# Designing a minibinder against a lantipeptide synthetase

The target is a lantipeptide synthetase from *Cutibacterium*, possibly a single domain of it.

Target sequence: MTSELAKGIRASATPARADRLFPSDPYLFGHPGSEFGLMHGAAGIMAALAVTGYGVDANHVTWMKDRLATRPTLLPGLANGIEGIALGLSLCGQNDMAASLLHQSGILTITTNGSTDLTLGTGMAGRACALQSLSQRLSSKSLAHAAYTLWEQLAVAVRNTDVALPNGLFSGWEGIGLSLLASPLPDRHDLARHSLRLALATTTIVDGALFSGEGQIRWPYLGRGPAACGPLAARLDDDQTAKAVAQTCRCPLTESSGLHNGRAGLLLVLRQLVGDQDDAVRRHLMRLSWSMDRREEGTLLLGDHGLRFSSDLATGSAGALLALSRDPWRNMTRMLGICDDTCHGPLVTV

Starting binder sequence: MEKVNFEDVEIGKKVHEILIKVYNLLKNPPEDFDLASKQVVESNGKKYHIYTRIFQDEEGLVIKISVIDKNYETSHTLVAQIKDGKMEVQFF

The predicted pose of the binder on its target:
């Protein structure tokens, strides 16, 4: 199952090219750091191979080292920025490269910019999670202090707001809540419950399932939609919401196959909420083949809208590899710095 | 729903052509097929890509129509599955 996707990812690599190591979707053209990032770049693809038990090619590590040595322009952030790249490198066993990147970028001075971005993808929630995980991996108290400072700023902002955000793990209150639960803040559970309430305020219920979007638009996804409310609600003992999201993740039709806006994301969350014996889990496993191209050198996956093959975490084969792994939600949370070793997901059977 | 807008004349013409092809496939379905196309349509001075995929699944004919702006920044997709005169549809 997963070995053919891992072969396909490796076969898709272009280490002789300077511009990108792996294929991704066109939405990323022109985004700073997208060729390196966690969600769409080499660090995330290599980290997904590592956390799922597949080897990372030494030539790909060399590609990253050589490209980062040119000191490209990078922004802060988890999804496509400095902290996410460093976390992905550390997950691949490249702690020296991760530490060098953090030092060269001056990331500790950037954390004082007064940004109002709260989100997991580009803001305080994600930066804090990545820095905390890196602090443990690199044995760095200064990174831990920076993470705590960001979480304190996040807590103040969350406590005092009723602002709506688009539903989604990286853009919405769902990811903010998961980040707060991963924090050492004494009121983290109350803040996460407030975040969940804000996420739910922008959803609608259709046949027992939660969706976002307006009119006839019904987004169910991990990235665009309320799927991340499921694991968040389960962590907060909100079984009704977790059950409603399990029904969301049973949605039989999807626009794409990836982790962010597709079937792989629904499969990943559904397996965490209801386990592997649910009929909809089997259906998602079978229907991933709609976007697979089996070749001698491995299986390739069509990215968003079937535009091109993608190996990246958000839209392509690395995300599917993660969703098909033995413990997909745990692997996902390790990659994002939101891991909770005390919770392996509830069963939403009753 | 605004992005898959049947009231837009040029987008509506292209979607109508796709639906005629689907109708003909339902009348005389080939045993195995997987059809994909990319079209460019201009409406109100803006260019859109329309990606269509139509394929046979064991649970019925699947139709995917994505309308995507030229910069790949916004998209809306219709997915339908049709079997025995019943249709399941979702908009994204």
């Amino acid at each position: 199952m997963t070995s053919e996707l891992a072969k396909g990812i490796r076969a898709s690599a272009t280490p002789a090219r300077a511009d990108r190591l792996f294929p991704s979707d066109p939405y990323l053209f022109g985004h700073p750091g997208s060729e390196f990032g966690l969600m769409h770049g080499a660090a995330g693809i290599m980290a997904a191979l590592a956390v799922t038990g597949y080897g990372v090619d030494a030539n790909h590590v060399t590609w990253m080292k050589d490209r980062l040595a040119t000191r490209p322009t990078l922004l802060p952030g988890l999804a496509n920025g400095i902290e996410g790249i460093a976390l992905g490198l550390s997950l691949c066993g490249q702690n020296d490269m991760a530490a060098s990147l953090l030092h060269q970028s001056g990331i500790l001075t950037i954390t004082t910019n007064g940004s109002t971005d709260l989100t997991l993808g580009t803001g305080m929630a994600g930066r804090a999670c990545a820095l905390q995980s890196l602090s443990q991996r690199l044995s760095s108290k200064s990174l831990a202090h920076a993470a705590y400072t960001l979480w304190e700023q996040l807590a103040v902002a969350v406590r005092n707001t009723d602002v709506a955000l688009p539903n989604g793990l990286f853009s919405g209150w769902e990811g903010i809540g998961l980040s707060l639960l991963a924090s050492p803040l004494p009121d983290r559970h109350d803040l996460a419950r407030h975040s969940l309430r804000l996420a739910l305020a922008t959803t609608t219920i259709v046949d027992g399932a939660l969706f976002s979007g307006e009119g006839q638009i019904r987004w169910p996804y991990l990235g665009r939609g309320p799927a991340a409310c499921g694991p968040l609600a389960a962590r907060l003992d909100d079984d009704q919401t977790a059950k409603a999201v399990a029904q969301t993740c049973r949605c039989p039709l999807t626009e794409s196959s990836g982790l962010h806006n597709g079937r792989a994301g629904l499969l990943l969350v559904l397996r965490q909420l209801v386990g592997d014996q649910d009929d909809a889990v089997r259906r998602h496993l079978m229907r991933l083949s709609w976007s697979m191209d089996r070749r001698e050198e491995g299986t390739l996956l069509l990215g968003d809208h079937g535009l091109r093959f993608s190996s990246d975490l958000a839209t392509g084969s690395a995300g599917a590899l993660l969703a098909l792994s033995r413990d997909p939600w745990r692997n996902m949370t390790r990659m994002l710095g939101i891991c909770d070793d005390t919770c392996h997901g509830p069963l939403v059977t009753v | 729903m605004e992005k898959v807008n049947f009231e837009d004349v040029e987008i509506g013409k292209k979607v109508h052509e796709i639906l005629i092809k689907v109708y003909n496939l339902l009348k005389n379905p080939p045993e195995d097929f997987d059809l994909a196309s990319k079209q460019v349509v201009e409406s109100n001075g803006k260019k859109y890509h329309i990606y269509t995929r139509i394929f046979q699944d064991e649970e019925g004919l699947v139709i995917k129509i994505s309308v995507i702006d030229k910069n790949y920044e916004t998209s809306h997709t219709l997915v339908a599955q049709i079997k025995d005169g019943k249709m399941e549809v979702q908009f994204f």

All structures and binding effects described here are computed predictions, not experimental measurements.

## The sheet facing target His305 and Glu255

The first mutant combines the binder replacements Tyr51Ala, Val62Glu and Ile68Ser. Its interface is predicted to be far less stable than the starting one. Both shortened side chains lose their packing against target Leu307, while Glu62 trades target Trp290 for a salt bridge to target Arg287. The lost nonpolar contact probably outweighs the new charge pair.

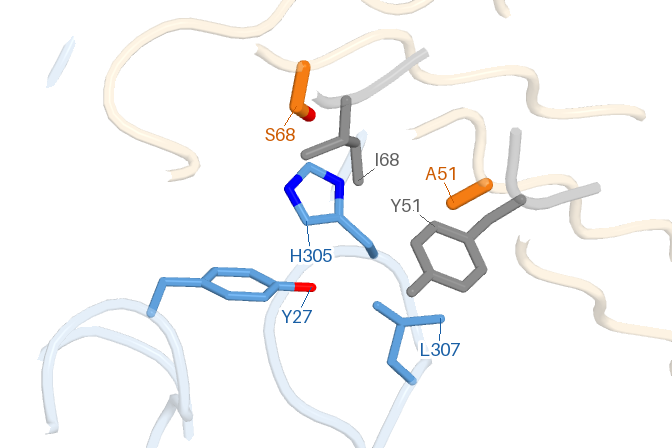
Ile68Ser and Tyr51Ala near target His305 and Leu307, with old side chains gray, new ones orange and target residues blue. Only one of the repeated predictions is pictured each time, with dashes for its possible hydrogen bonds; the text follows the consensus of the predictions, so the two can differ.

If the binder takes on Ile20Lys, Ser37Asp and Lys64Gln, its predicted engagement is roughly preserved, and the start remains the running best. Positions 20 and 37 make no lasting target contact. Gln64 gains a hydrogen bond to the target's Glu255 backbone, perhaps offset by losses such as the bond from binder Thr77 to target His305.

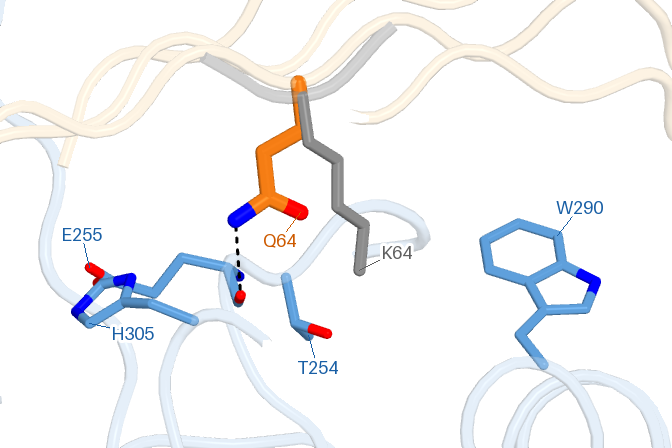
Lys64Gln beside target Thr254, Glu255 and Trp290.

## The patch around target Leu253

The modelled grip of the Asp57Glu, Val89Ser and Phe92Ile mutant loosens greatly. Beforehand, Asp57 hydrogen-bonds to target Trp290, and Phe92 nestles among target Trp219, Pro220, Tyr221 and Leu253 through Glu255. The mutant cannot be placed reliably, so a need for that terminal ring is only an inference.

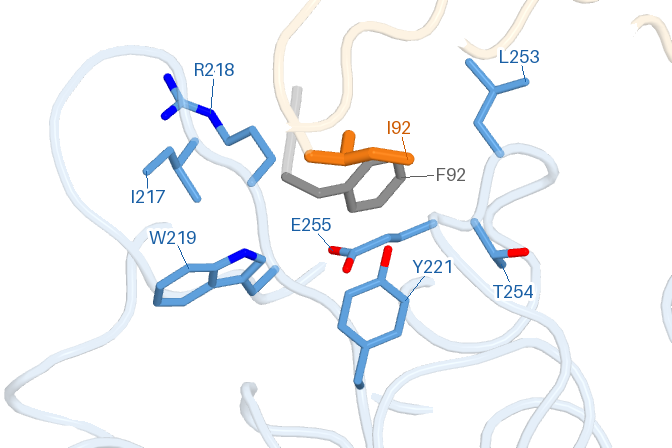
Phe92Ile among target Trp219, Tyr221 and Leu253.

After Val79Leu, Val89Met and Phe92Leu, the computed interface is far less stable. No dependable binding arrangement emerges. Val79, on strand 4, and Phe92 both originally rest against target Leu253; since the replacements stay hydrophobic, shape may matter here.

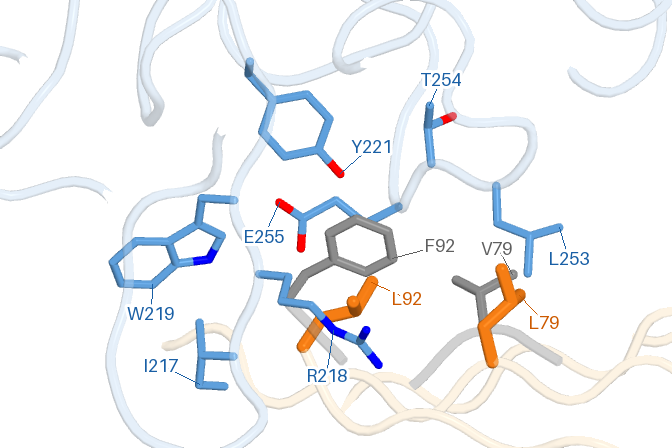
Phe92Leu and Val79Leu, overlaid on the earlier design's pose, near target Trp219 and Leu253.

With Tyr72Trp, Val79Phe and Val89Tyr, engagement is expected to be severely impaired. The binder's position is again uncertain. Larger rings might crowd target Leu253 or disturb the fit of binder loop residue 72 against target Pro26, Tyr27 and Leu307.

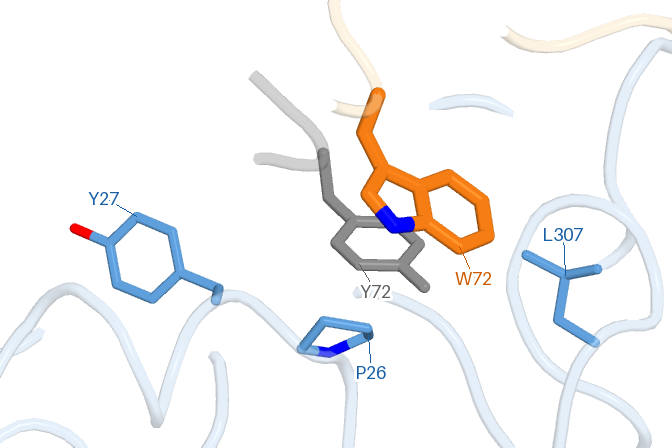
Tyr72Trp beside target Pro26, Tyr27 and Leu307.

## The target's Arg287 helix and Arg218 loop

The predicted grip of the Glu59Tyr, Ser75Trp and Gln90Val mutant loosens sharply. Each replacement exchanges a polar interaction for packing alone: Glu59's salt bridge to target Arg287, Ser75's hydrogen bond to target His305, and Gln90's to the target's Arg218 backbone. Packing seems a poor substitute for these bonds taken together.

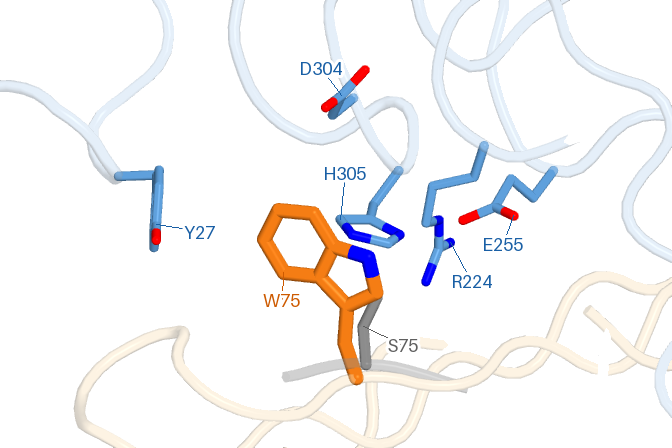
Ser75Trp near target Asp304 and His305.

The interface after Tyr51Leu, Phe55Asn and Phe91Tyr is predicted to be more stable, and this mutant becomes the running best. Leu51 reaches target His305 as well as Leu307, Asn55 still lies against target Trp290, and Tyr91 retains the backbone pairing with target Arg218. Although some hydrogen bonds disappear, binder Asp57 and Glu59 gain salt bridges to target Arg287 and Arg283, respectively. These may explain the benefit, but no single replacement can be credited.

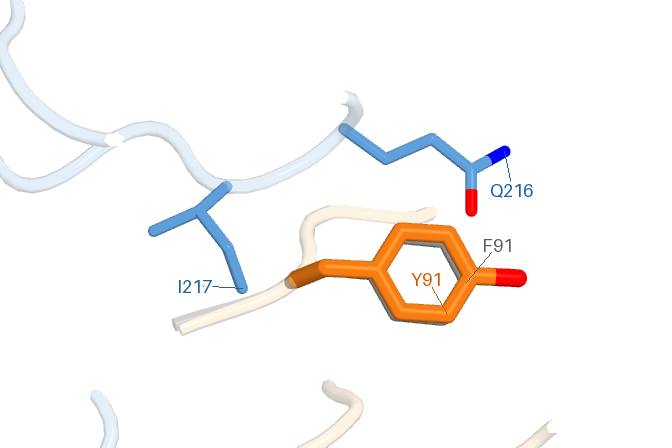
Phe91Tyr beside target Gln216 and Ile217.

If this new running best takes on Met1Ser, Asn55Val and Val79Leu, its modelled engagement is greatly impaired. Met1 had only grazed the target, whereas Asn55 and Val79 leaned on target Trp290 and Leu253. As with the earlier enlargements of Val79, no reliable placement results, suggesting limited room there.

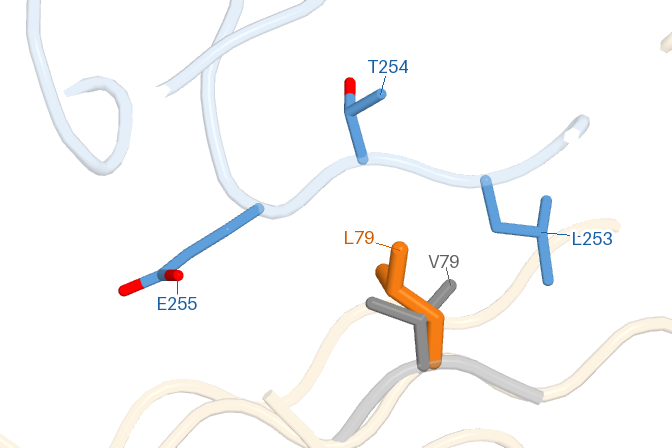
Val79Leu near target Leu253, Thr254 and Glu255.

The computed grip of the Tyr72Phe, Glu88Asn and Tyr91Arg mutant neither tightens nor loosens appreciably, so the running best stands. Phe72 keeps contact with target Tyr27 and Leu307, suggesting that the hydroxyl is dispensable. Arg91 shifts from target Gln216 to Ile217 but preserves the backbone bond to target Arg218, which requires no particular side chain.

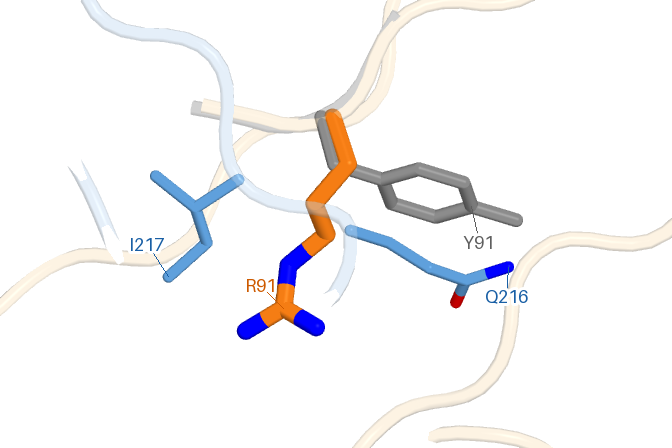
Tyr91Arg beside target Gln216 and Ile217.

After Glu59Thr, Ser66Ala and Tyr91Phe, the interface is expected to be far less stable. Phe91 keeps the contacts of Tyr91, so the other replacements are likelier causes. Thr59 swaps salt bridges with target Arg282 and Arg283 for a hydrogen bond to target Arg287, and Ala66 lacks the hydroxyl that bonded to target His305.

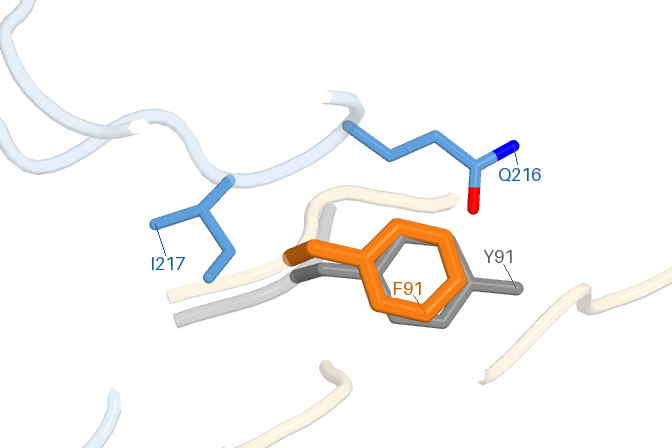
Tyr91Phe beside target Gln216 and Ile217.

## The sheet centre and its flanking loops

With Val22Ala, Lys64Thr and Thr77Ser, predicted engagement is enhanced, and all three replacements join the running best. Position 22, in the binder's helix, has no persistent target contact. Thr64 maintains packing against target Glu255, and Ser77 adds a hydrogen bond to it. Smaller side chains may let the sheet settle better: binder Asn5 and Thr74 now bond to target Gln216 and His305, respectively, although Phe92 loses target Leu253.

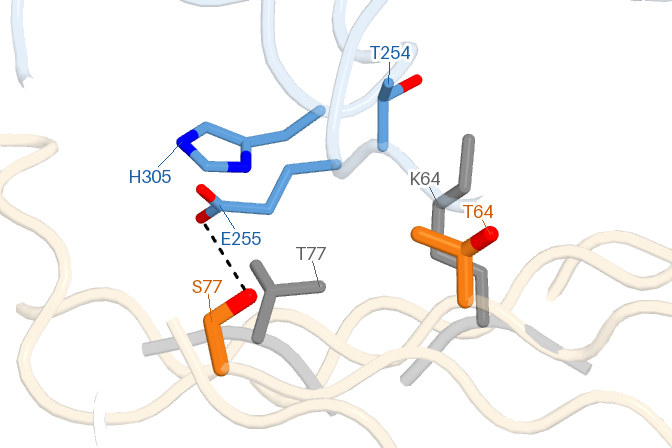
Lys64Thr and Thr77Ser near target Thr254, Glu255 and His305.

The modelled grip of the Lys3Arg, Ile63Thr and Thr74Ser mutant loosens. Arg3 merely brushes target Ile217, and position 63 stays off the interface. Ser74 loses target His305 despite keeping a hydroxyl, so threonine's methyl may help position it. Binder Ser75 takes over that bond, but Asn5 lets go of target Gln216.

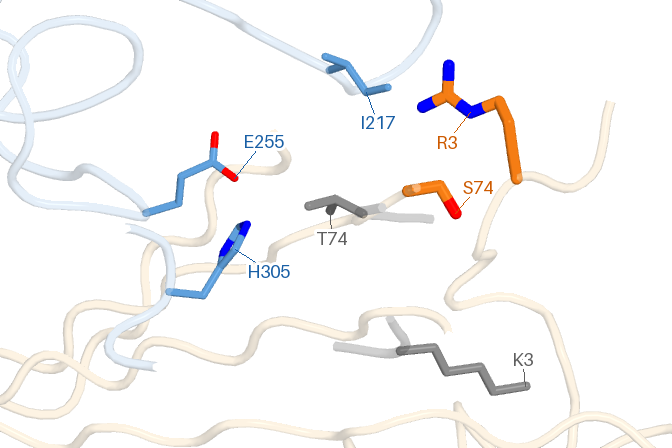
Thr74Ser and Lys3Arg with target Ile217, Glu255 and His305.

The interface after Leu51Tyr, Gln56Lys and Val89Ile is predicted to be about as stable as before, and the replacements are not kept. Tyrosine covers target Leu307 as leucine does, while positions 56 and 89 make little or no contact.

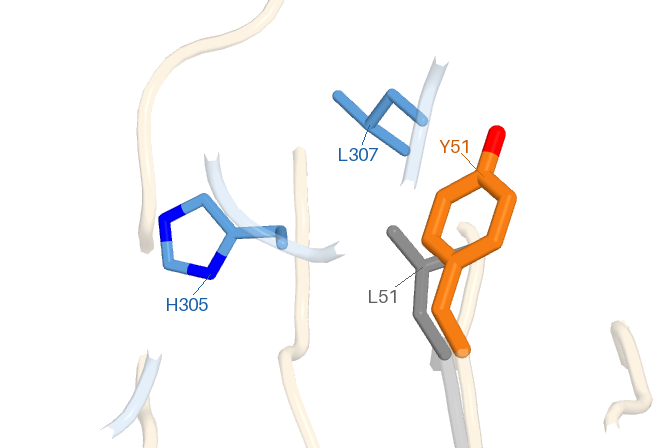
Leu51Tyr beside target His305 and Leu307.

If the binder instead takes on Leu51Tyr, Thr64Ser and Asn71Thr, its computed engagement is impaired. Positions 51 and 71 keep their contacts, but Ser64 no longer rests on target Glu255, and binder Asn5 loses target Gln216. Since Leu51Tyr was just tolerated, the missing methyl at position 64 is a plausible cause.

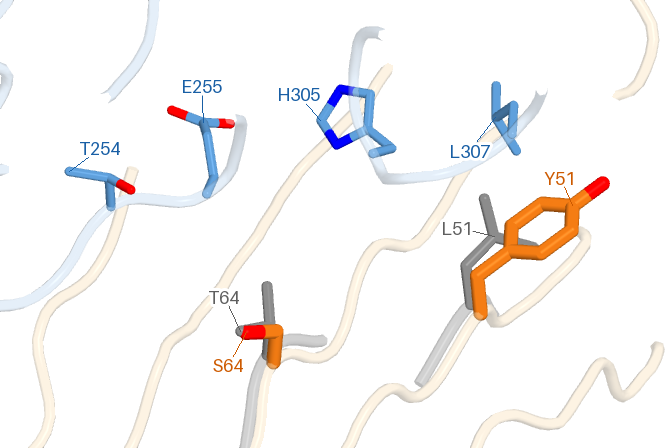
Leu51Tyr and Thr64Ser with target Thr254, Glu255 and Leu307.

The predicted grip of the Asn5Ser, Arg53Leu and Phe92Leu mutant loosens greatly. Ser5 forfeits the hydrogen bonds to target Gln216, and Leu53 scarcely reaches target Gly306. Leu92 gains a backbone bond to target Trp219 and contact with Leu253, but stops packing against target Trp219, Tyr221 and Glu255. Any of these losses could contribute.

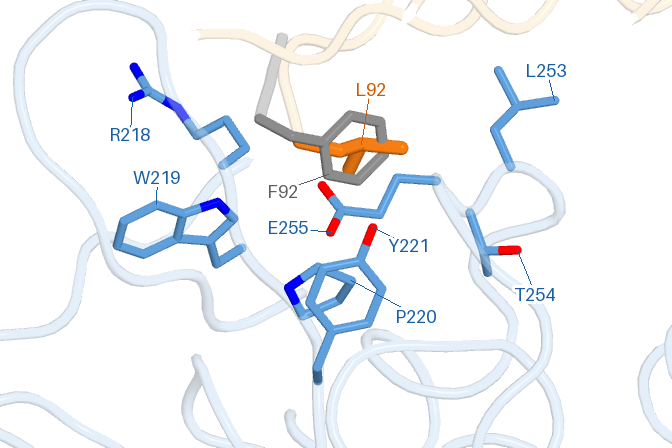
Phe92Leu among target Trp219, Pro220, Tyr221 and Leu253.

## The interface as a whole

The best design overall carries Val22Ala, Tyr51Leu, Phe55Asn, Lys64Thr, Thr77Ser and Phe91Tyr. It is predicted to bind better than the start, with a confidently modelled interface.

Final sequence: MEKVNFEDVEIGKKVHEILIKAYNLLKNPPEDFDLASKQVVESNGKKYHILTRINQDEEGLVITISVIDKNYETSHSLVAQIKDGKMEVQYF

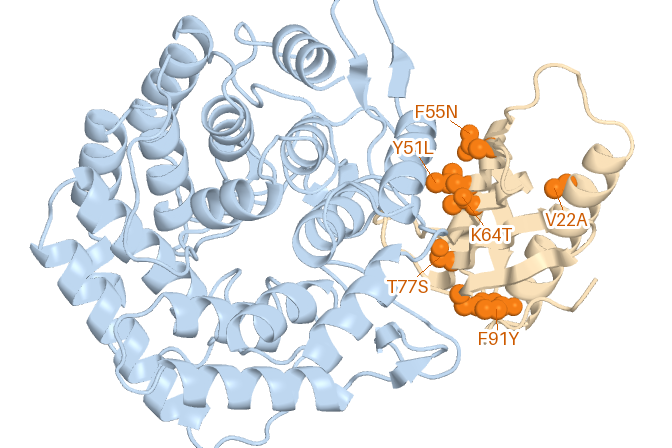
The final complex, with the target pale blue, the binder pale orange and side chains that differ from the start as orange spheres.

The predictions favor a binder with well-fitted nonpolar contacts: Phe92 against target Trp219 through Tyr221, compact Val79 against target Leu253, Val62 against target Trp290, and Ile68, leucine or tyrosine at 51, and tyrosine or phenylalanine at 72 around target Leu307.

They also favor acidic binder residues at 57 and 59 facing the target's helical arginines, Thr64 and Ser77 at target Glu255, Ser66 and Thr74 at target His305, and Asn5 at target Gln216. Binder Gln90 and the backbone of the more permissive position 91 hold target Arg218.

The changes to avoid, all inferred from combined replacements, are enlarging Val79, removing the Phe92 ring, truncating positions 51 and 68, neutralizing Glu59, and trimming Thr64 or Thr74 to serine.